# A minibinder against a Nitrosomonas DUF6776 family protein

The target was a DUF6776 family protein from an unclassified Nitrosomonas, possibly a single domain of it.

Target sequence: MNTQDGMDQEKFAYSYDPGTCRQTKKQKLCNQIGDLIQQLQISNTANENLAEQVKSLANENDHLMEKQVFFQHLIASNTKNGLSIYQFSLKETQTPGKYRYALTLIQGGERPNDFKGNLRFQVKLLQNNQSKIIPLTNKNATKDFPVNFKFFHRLEESFNVPPDTIVENLQVQIYKNNDNKAILTETVQPAL

Starting binder: MSAEERMARYLREMLRLAGRSPELRRMYEEFMRLHRYIAEDEIEVDEEKLAEFMERKLRIYAQ

All structures and outcomes described here were computed, not measured.

## Trial 1: Y37F/D41E

Introducing Y37F/D41E into the starting binder was predicted to raise binding. On the binder's second helix, Y37 had rested against target R154, whereas F37 also reached target F70 and F152. Removing the hydroxyl may have suited the ring to these nonpolar neighbors. Nearby, D41's salt bridge with target K67 gave way to a backbone hydrogen bond. Neither substitution could be credited alone, and the pair became the reference.

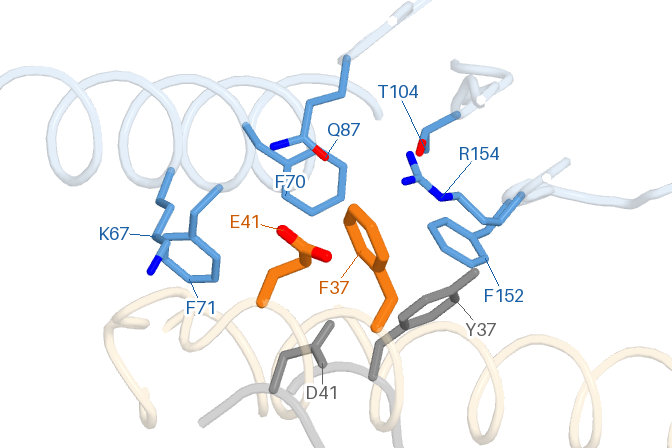
Y37F/D41E near target K67, F70, F152 and R154, with old side chains in gray, new ones in orange and target residues in blue. The close-ups each come from a single predicted structure, whose polar contacts are dashed; the description keeps to bonds found in a majority of the models.

## Trial 2: L34F/E42H/Y61L

For L34F/E42H/Y61L, the prediction was sharply weaker binding. No reliable binding arrangement emerged. Binder L34, on the second helix, had nestled among target F70, L74 and F152, where a rigid ring may not fit. Y61, on the third helix, had lain against target K150, while loop residue E42 had no lasting partner. The reference stood.

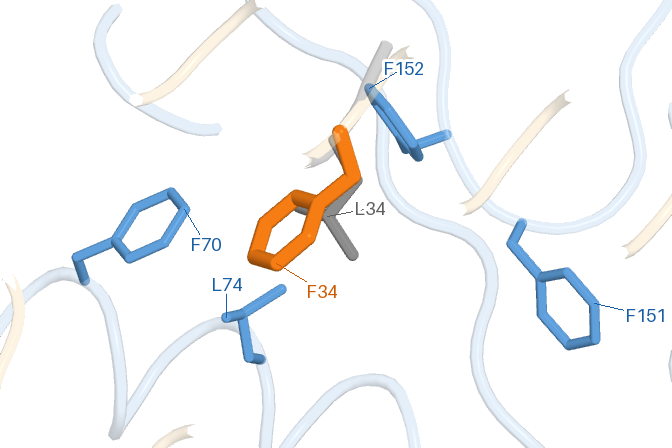
L34F beside target F70, L74, F151 and F152.

## Trial 3: L34F/D46E

With L34F/D46E, the modelled association deteriorated greatly. Again the complex could not be placed with confidence. Binder D46, in the loop, had touched target F71, and glutamate lengthened it without changing its charge. Crowding at position 34 seemed the likelier cause, and the variant was dropped.

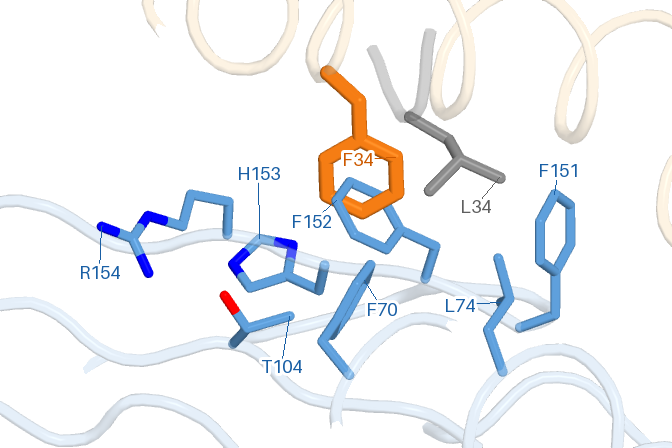
L34F overlaid on the reference pose, near target F70, L74 and F152.

## Trial 4: E41D/K49Y/Y61D

Introducing E41D/K49Y/Y61D was predicted to lower binding severely. The docking became uncertain. E41D restored the starting residue near target K67, K49Y put a ring where a flexible third-helix chain had met target F71 and I75, and Y61D removed the ring beside target K150. Although aspartate complements lysine in charge, it offers little packing surface. The causes could not be separated, and none of the substitutions was kept.

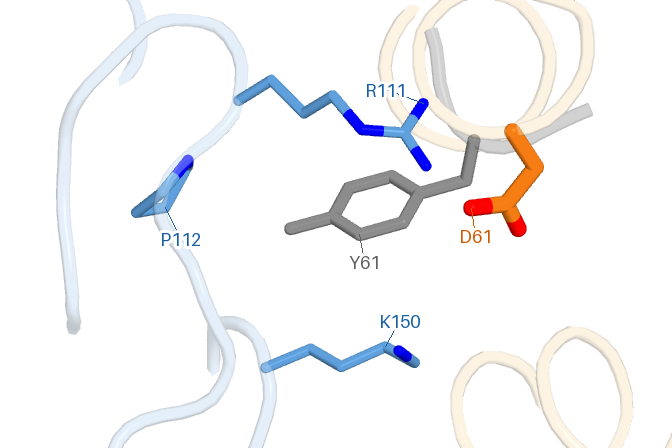
Y61D overlaid on the reference pose, near target R111, P112 and K150.

## Trial 5: L34F/F37Y/E42Q

The computed verdict on L34F/F37Y/E42Q was far weaker binding. No dependable structure of the complex resulted. F37Y returned a hydroxyl to the patch around target F70 and F152, and E42Q altered a residue without a steady contact. L34F had now accompanied three steep declines, strengthening the suspicion of crowding, though it was never tested alone. The reference was retained.

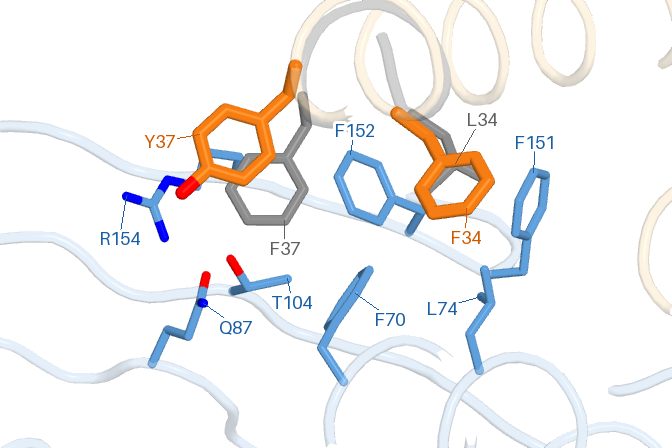
L34F and F37Y overlaid on the reference pose, near target F70, L74, F152 and R154.

## Trial 6: E30W/R33V

With E30W/R33V, the predicted association worsened drastically. The model found no convincing placement. On the second helix, binder E30 had hydrogen-bonded to the backbone of target K150, F151 and F152, and R33 had leaned on F152. A carboxylate can accept hydrogen bonds from several backbone amides at once, which tryptophan cannot, so an anchor was plausibly lost. The pair was discarded.

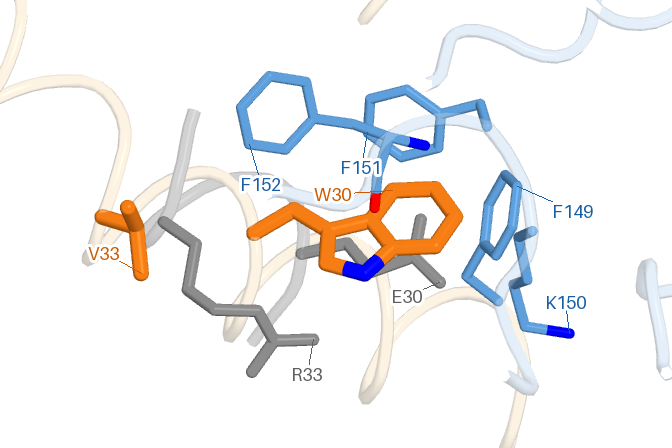
E30W/R33V overlaid on the reference pose, beside target F149, K150, F151 and F152.

## Trial 7: R33I/Y61F

Introducing R33I/Y61F was expected to reduce binding greatly. The binder's position became unreliable. Both substitutions kept nonpolar surface where the old residues had packed, against target F152 and K150 respectively, so those contacts offered little explanation. Isoleucine, like valine, branches close to the backbone and may have sat poorly in this helix. Neither was adopted.

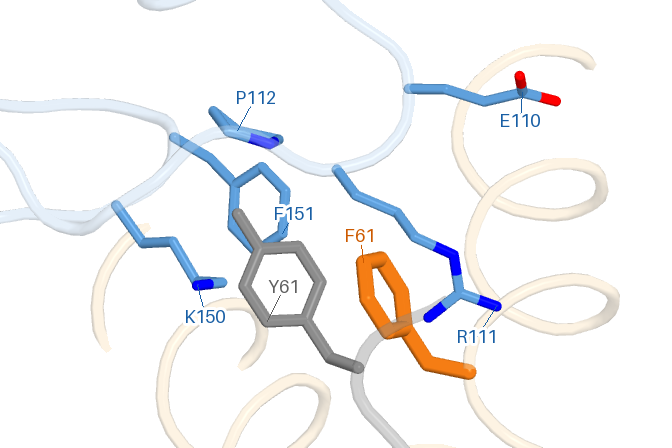
Y61F near target E110, R111, K150 and F151.

## Trial 8: F31N/F37W

For F31N/F37W, computed binding fell steeply. No trustworthy arrangement remained. Binder F31, on the second helix, had packed against target F151, a contact that small, polar asparagine would struggle to replace. Tryptophan may also have been too large for position 37, between target F70, F152 and R154. The reference was unchanged.

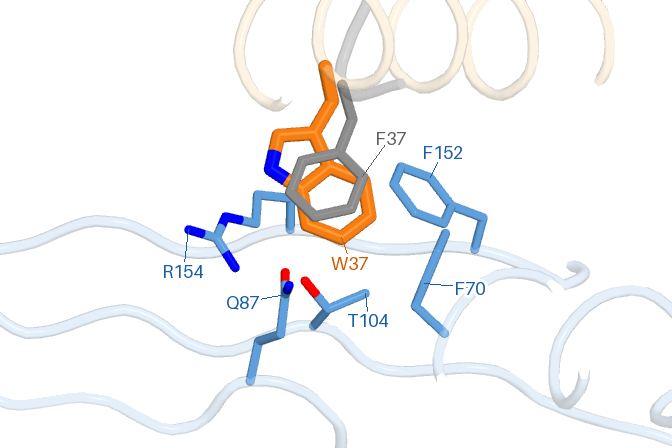
F37W overlaid on the reference pose, near target F70, F152 and R154.

## Trial 9: E44P/I60A

With E44P/I60A, the modelled association improved. In the binder's loop, E44 had only grazed target F71, whereas P44 settled against target K67. On the third helix, A60 kept I60's packing with target E110 and R111 but lost its backbone hydrogen bond to R111. Binder R56 also lost its salt bridge to target E110. These contacts did not clearly explain the gain, though proline may have stiffened the loop and alanine favors helices. This variant became the reference.

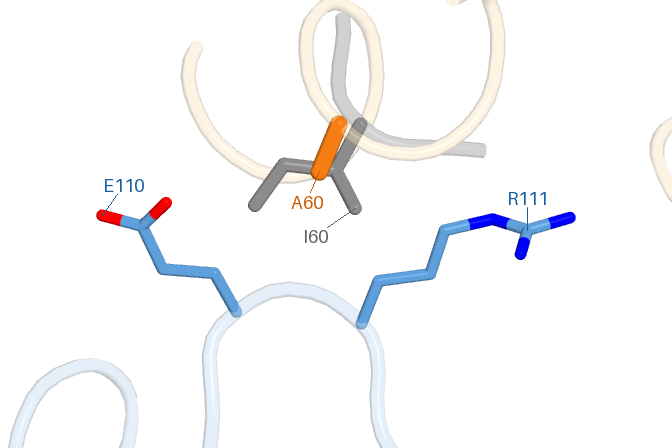
I60A beside target E110 and R111.

## Trial 10: M27A/K57M

Introducing M27A/K57M was predicted to lower binding. On the second helix, alanine lost M27's contact with target K150. On the third, methionine kept K57's packing against target F151 but could not reproduce its hydrogen bonds to target N78 and the backbone of G109 and E110. The binder shifted, its E23 losing salt bridges to target R111 and K150 while its R59 gained one to target E110. The pair was set aside.

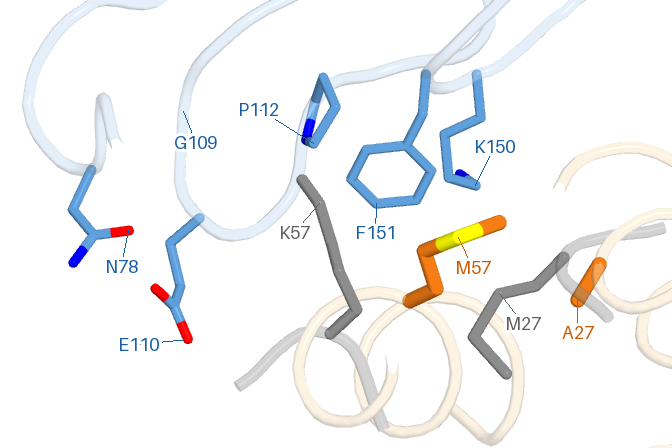
M27A/K57M near target N78, G109, E110, K150 and F151.

## Trial 11: A3P/K57M

The forecast for A3P/K57M was much weaker binding. The complex had no well-defined arrangement. K57M again removed the amine that had bonded to target N78, G109 and E110. Binder A3 had no stable target contact, so any harm from proline was probably indirect, perhaps through disturbance of the first helix. The reference stayed in place.

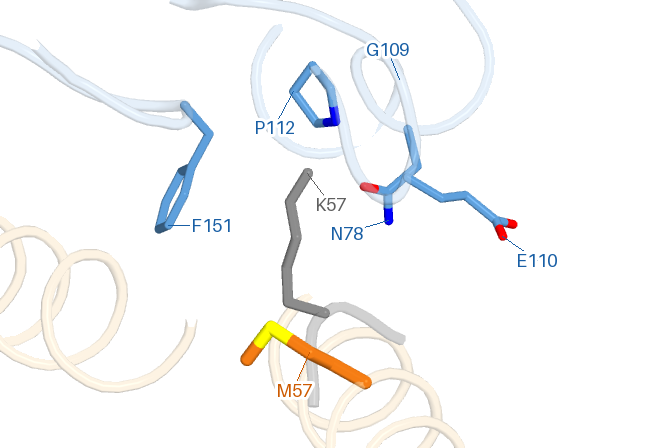
K57M overlaid on the reference pose, near target N78, G109, E110 and F151.

## Trial 12: R33S/E47D/K57M

With R33S/E47D/K57M, the predicted association strengthened. S33 still touched target F152, and position 47, on the third helix, remained without a steady partner. M57 gave up the lysine's hydrogen bonds but stayed against target F151. The binder shifted, losing its E23 salt bridges while bringing E30, L34 and F37 against target F152, F70 and Y86, respectively.

The smaller serine may have allowed closer packing. Since K57M had also appeared in two poorer variants, its effect seemed to depend on the accompanying substitutions. All three were carried into the new reference.

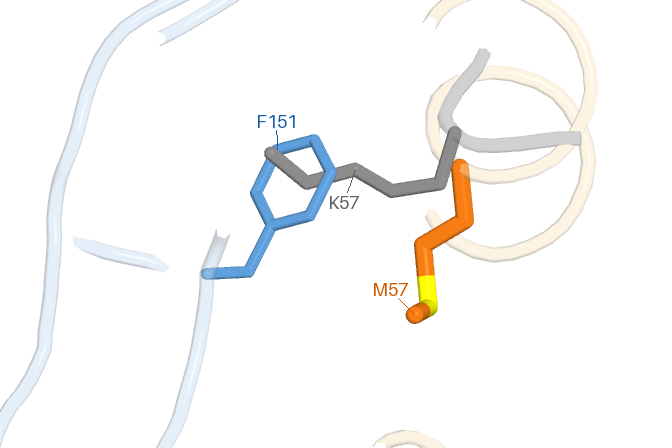
K57M beside target F151, with the old binder overlaid on the new pose.

## Trial 13: E30L/S33Y/E41Y

Introducing E30L/S33Y/E41Y was predicted to weaken binding drastically. No credible docking was found. Leucine, like tryptophan earlier, could not supply binder E30's hydrogen bonds to the target backbone from K150 to F152. S33Y added bulk beside target F152, and E41Y replaced a residue hydrogen-bonded to target Q87. Loss of the E30 anchor was a plausible cause, and the variant was not kept.

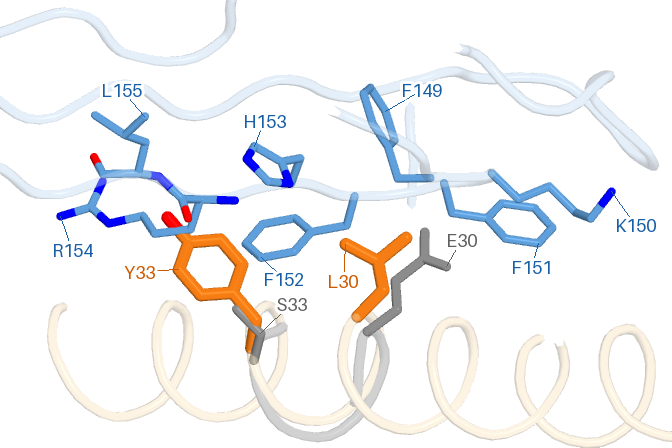
E30L and S33Y overlaid on the reference pose, near target K150, F151, F152 and H153.

## Trial 14: E41Y/R56L/R59K

For E41Y/R56L/R59K, predicted binding went down. Y41 traded the hydrogen bond to target Q87 for one to target R154. On the third helix, L56 packed against target E110 and F151 but lost arginine's hydrogen bonds to target S77 and the L74 backbone. K59 failed to maintain R59's salt bridge with target E110, despite carrying the same charge. Arginine's reach and broad hydrogen-bonding group apparently suited this polar edge, and the reference was retained.

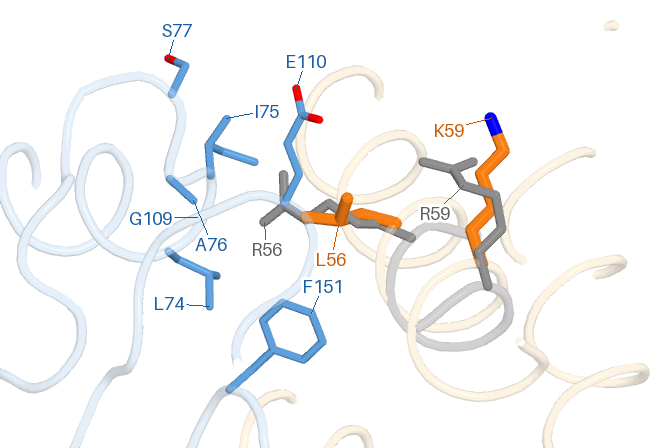
R56L and R59K near target L74, S77, E110 and F151.

## Trial 15: R20E/M32L

With R20E/M32L, the modelled association held about steady. Neither binder position, on the first and second helices respectively, made a lasting target contact before or after, which probably explained why even a charge reversal was tolerated. Binder R56 merely exchanged a hydrogen bond to target S77 for one to the target's I75 backbone. The reference stood.

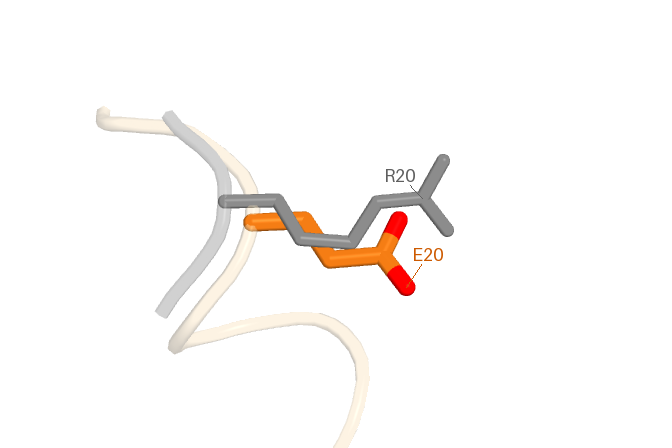
R20E, with no target residue close enough to be drawn.

## Trial 16: E41W/Y61R

Introducing E41W/Y61R was expected to lower binding sharply. The binder shifted, and W41 lay against target Q87, S89 and K91 without the former hydrogen bonds to Q87 and K67. R61 lost tyrosine's packing against target K150 and F151, possibly repelled by the positive charges of target K150 and R111. Every replacement of Y61 had accompanied a large decline, although always alongside other substitutions. The pair was dropped.

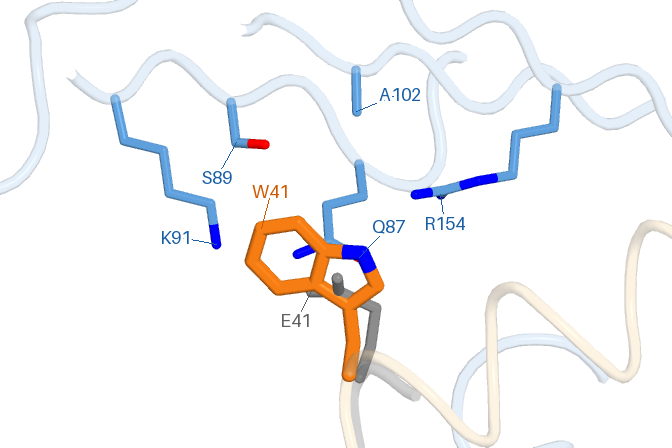
E41W near target Q87, S89 and K91, with the old binder overlaid on the new pose.

## Trial 17: F53M/M57W

The prediction for F53M/M57W was weaker binding. On the third helix, binder F53 had spanned target L74, I75 and F151, but methionine reached only L74 and I75. W57 touched target F151 and F152, while binder E30 lost its packing against both. The larger ring may thus have displaced existing contacts. The reference was kept.

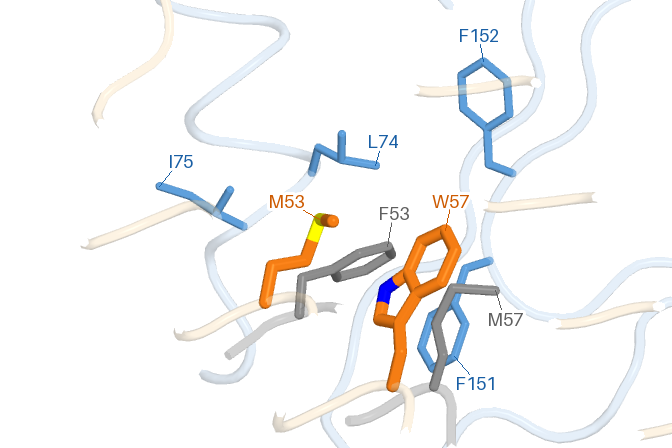
F53M/M57W beside target L74, I75, F151 and F152.

## Trial 18: F37L/I43Y

With F37L/I43Y, the computed association deteriorated. L37 kept contact with target F70, F152 and R154 but no longer reached Y86 or T104. In the loop, Y43 retained isoleucine's packing against target K67 and F70, adding contact with F71 and a hydrogen bond to Q87. These gains apparently did not offset the losses, which included binder L34's contact with target F70. Neither substitution was retained.

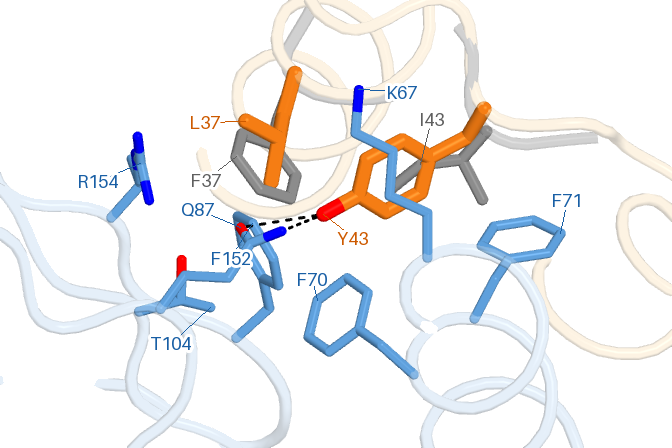
F37L/I43Y near target K67, F70, F71, Q87 and T104.

## The final design and what the target wants

The best design was the reference from trial 12, carrying R33S/Y37F/D41E/E44P/E47D/K57M/I60A. Its interface was modelled with confidence, and it was predicted to bind far better than the starting binder.

Final binder: MSAEERMARYLREMLRLAGRSPELRRMYEEFMSLHRFIAEEEIPVDDEKLAEFMERMLRAYAQ

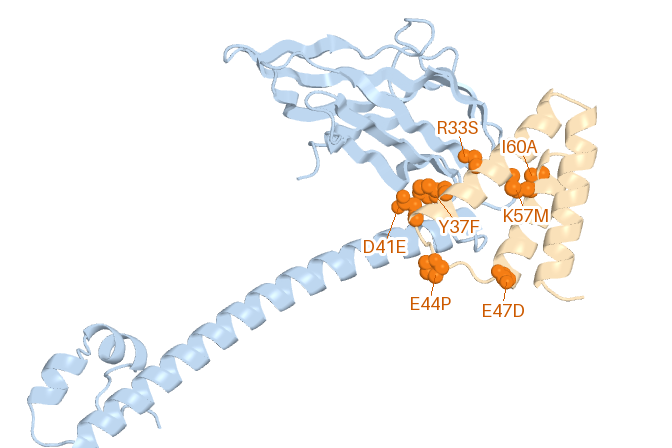
The final complex, with the target in pale blue, the binder in pale orange and side chains that differ from the start as orange spheres.

Because substitutions were always combined, preferences at single positions remained inferences. The predictions favored a closely fitted nonpolar center: binder L34 against target F70, L74 and F152, binder F37 reaching target Y86 and T104, and binder F53 spanning target L74, I75 and F151. Methionine at 57 served beside target F151, but was favored only in the company of R33S/E47D.

Around this center, they favored a carboxylate at binder position 30 for the target's K150 to F152 backbone, glutamate at 41 near target Q87, and arginines at 56 and 59 for target S77 and E110. Tyrosine at 61 covered target K150 and F151, while small residues suited 33 and 60, and proline suited the loop at 44.

The predictions argued against larger side chains at binder positions 34, 37 and 57, against giving up the rings at 31, 37 and 53, and against replacing Y61 or exchanging the polar anchors at 30 and 56 for hydrophobic residues.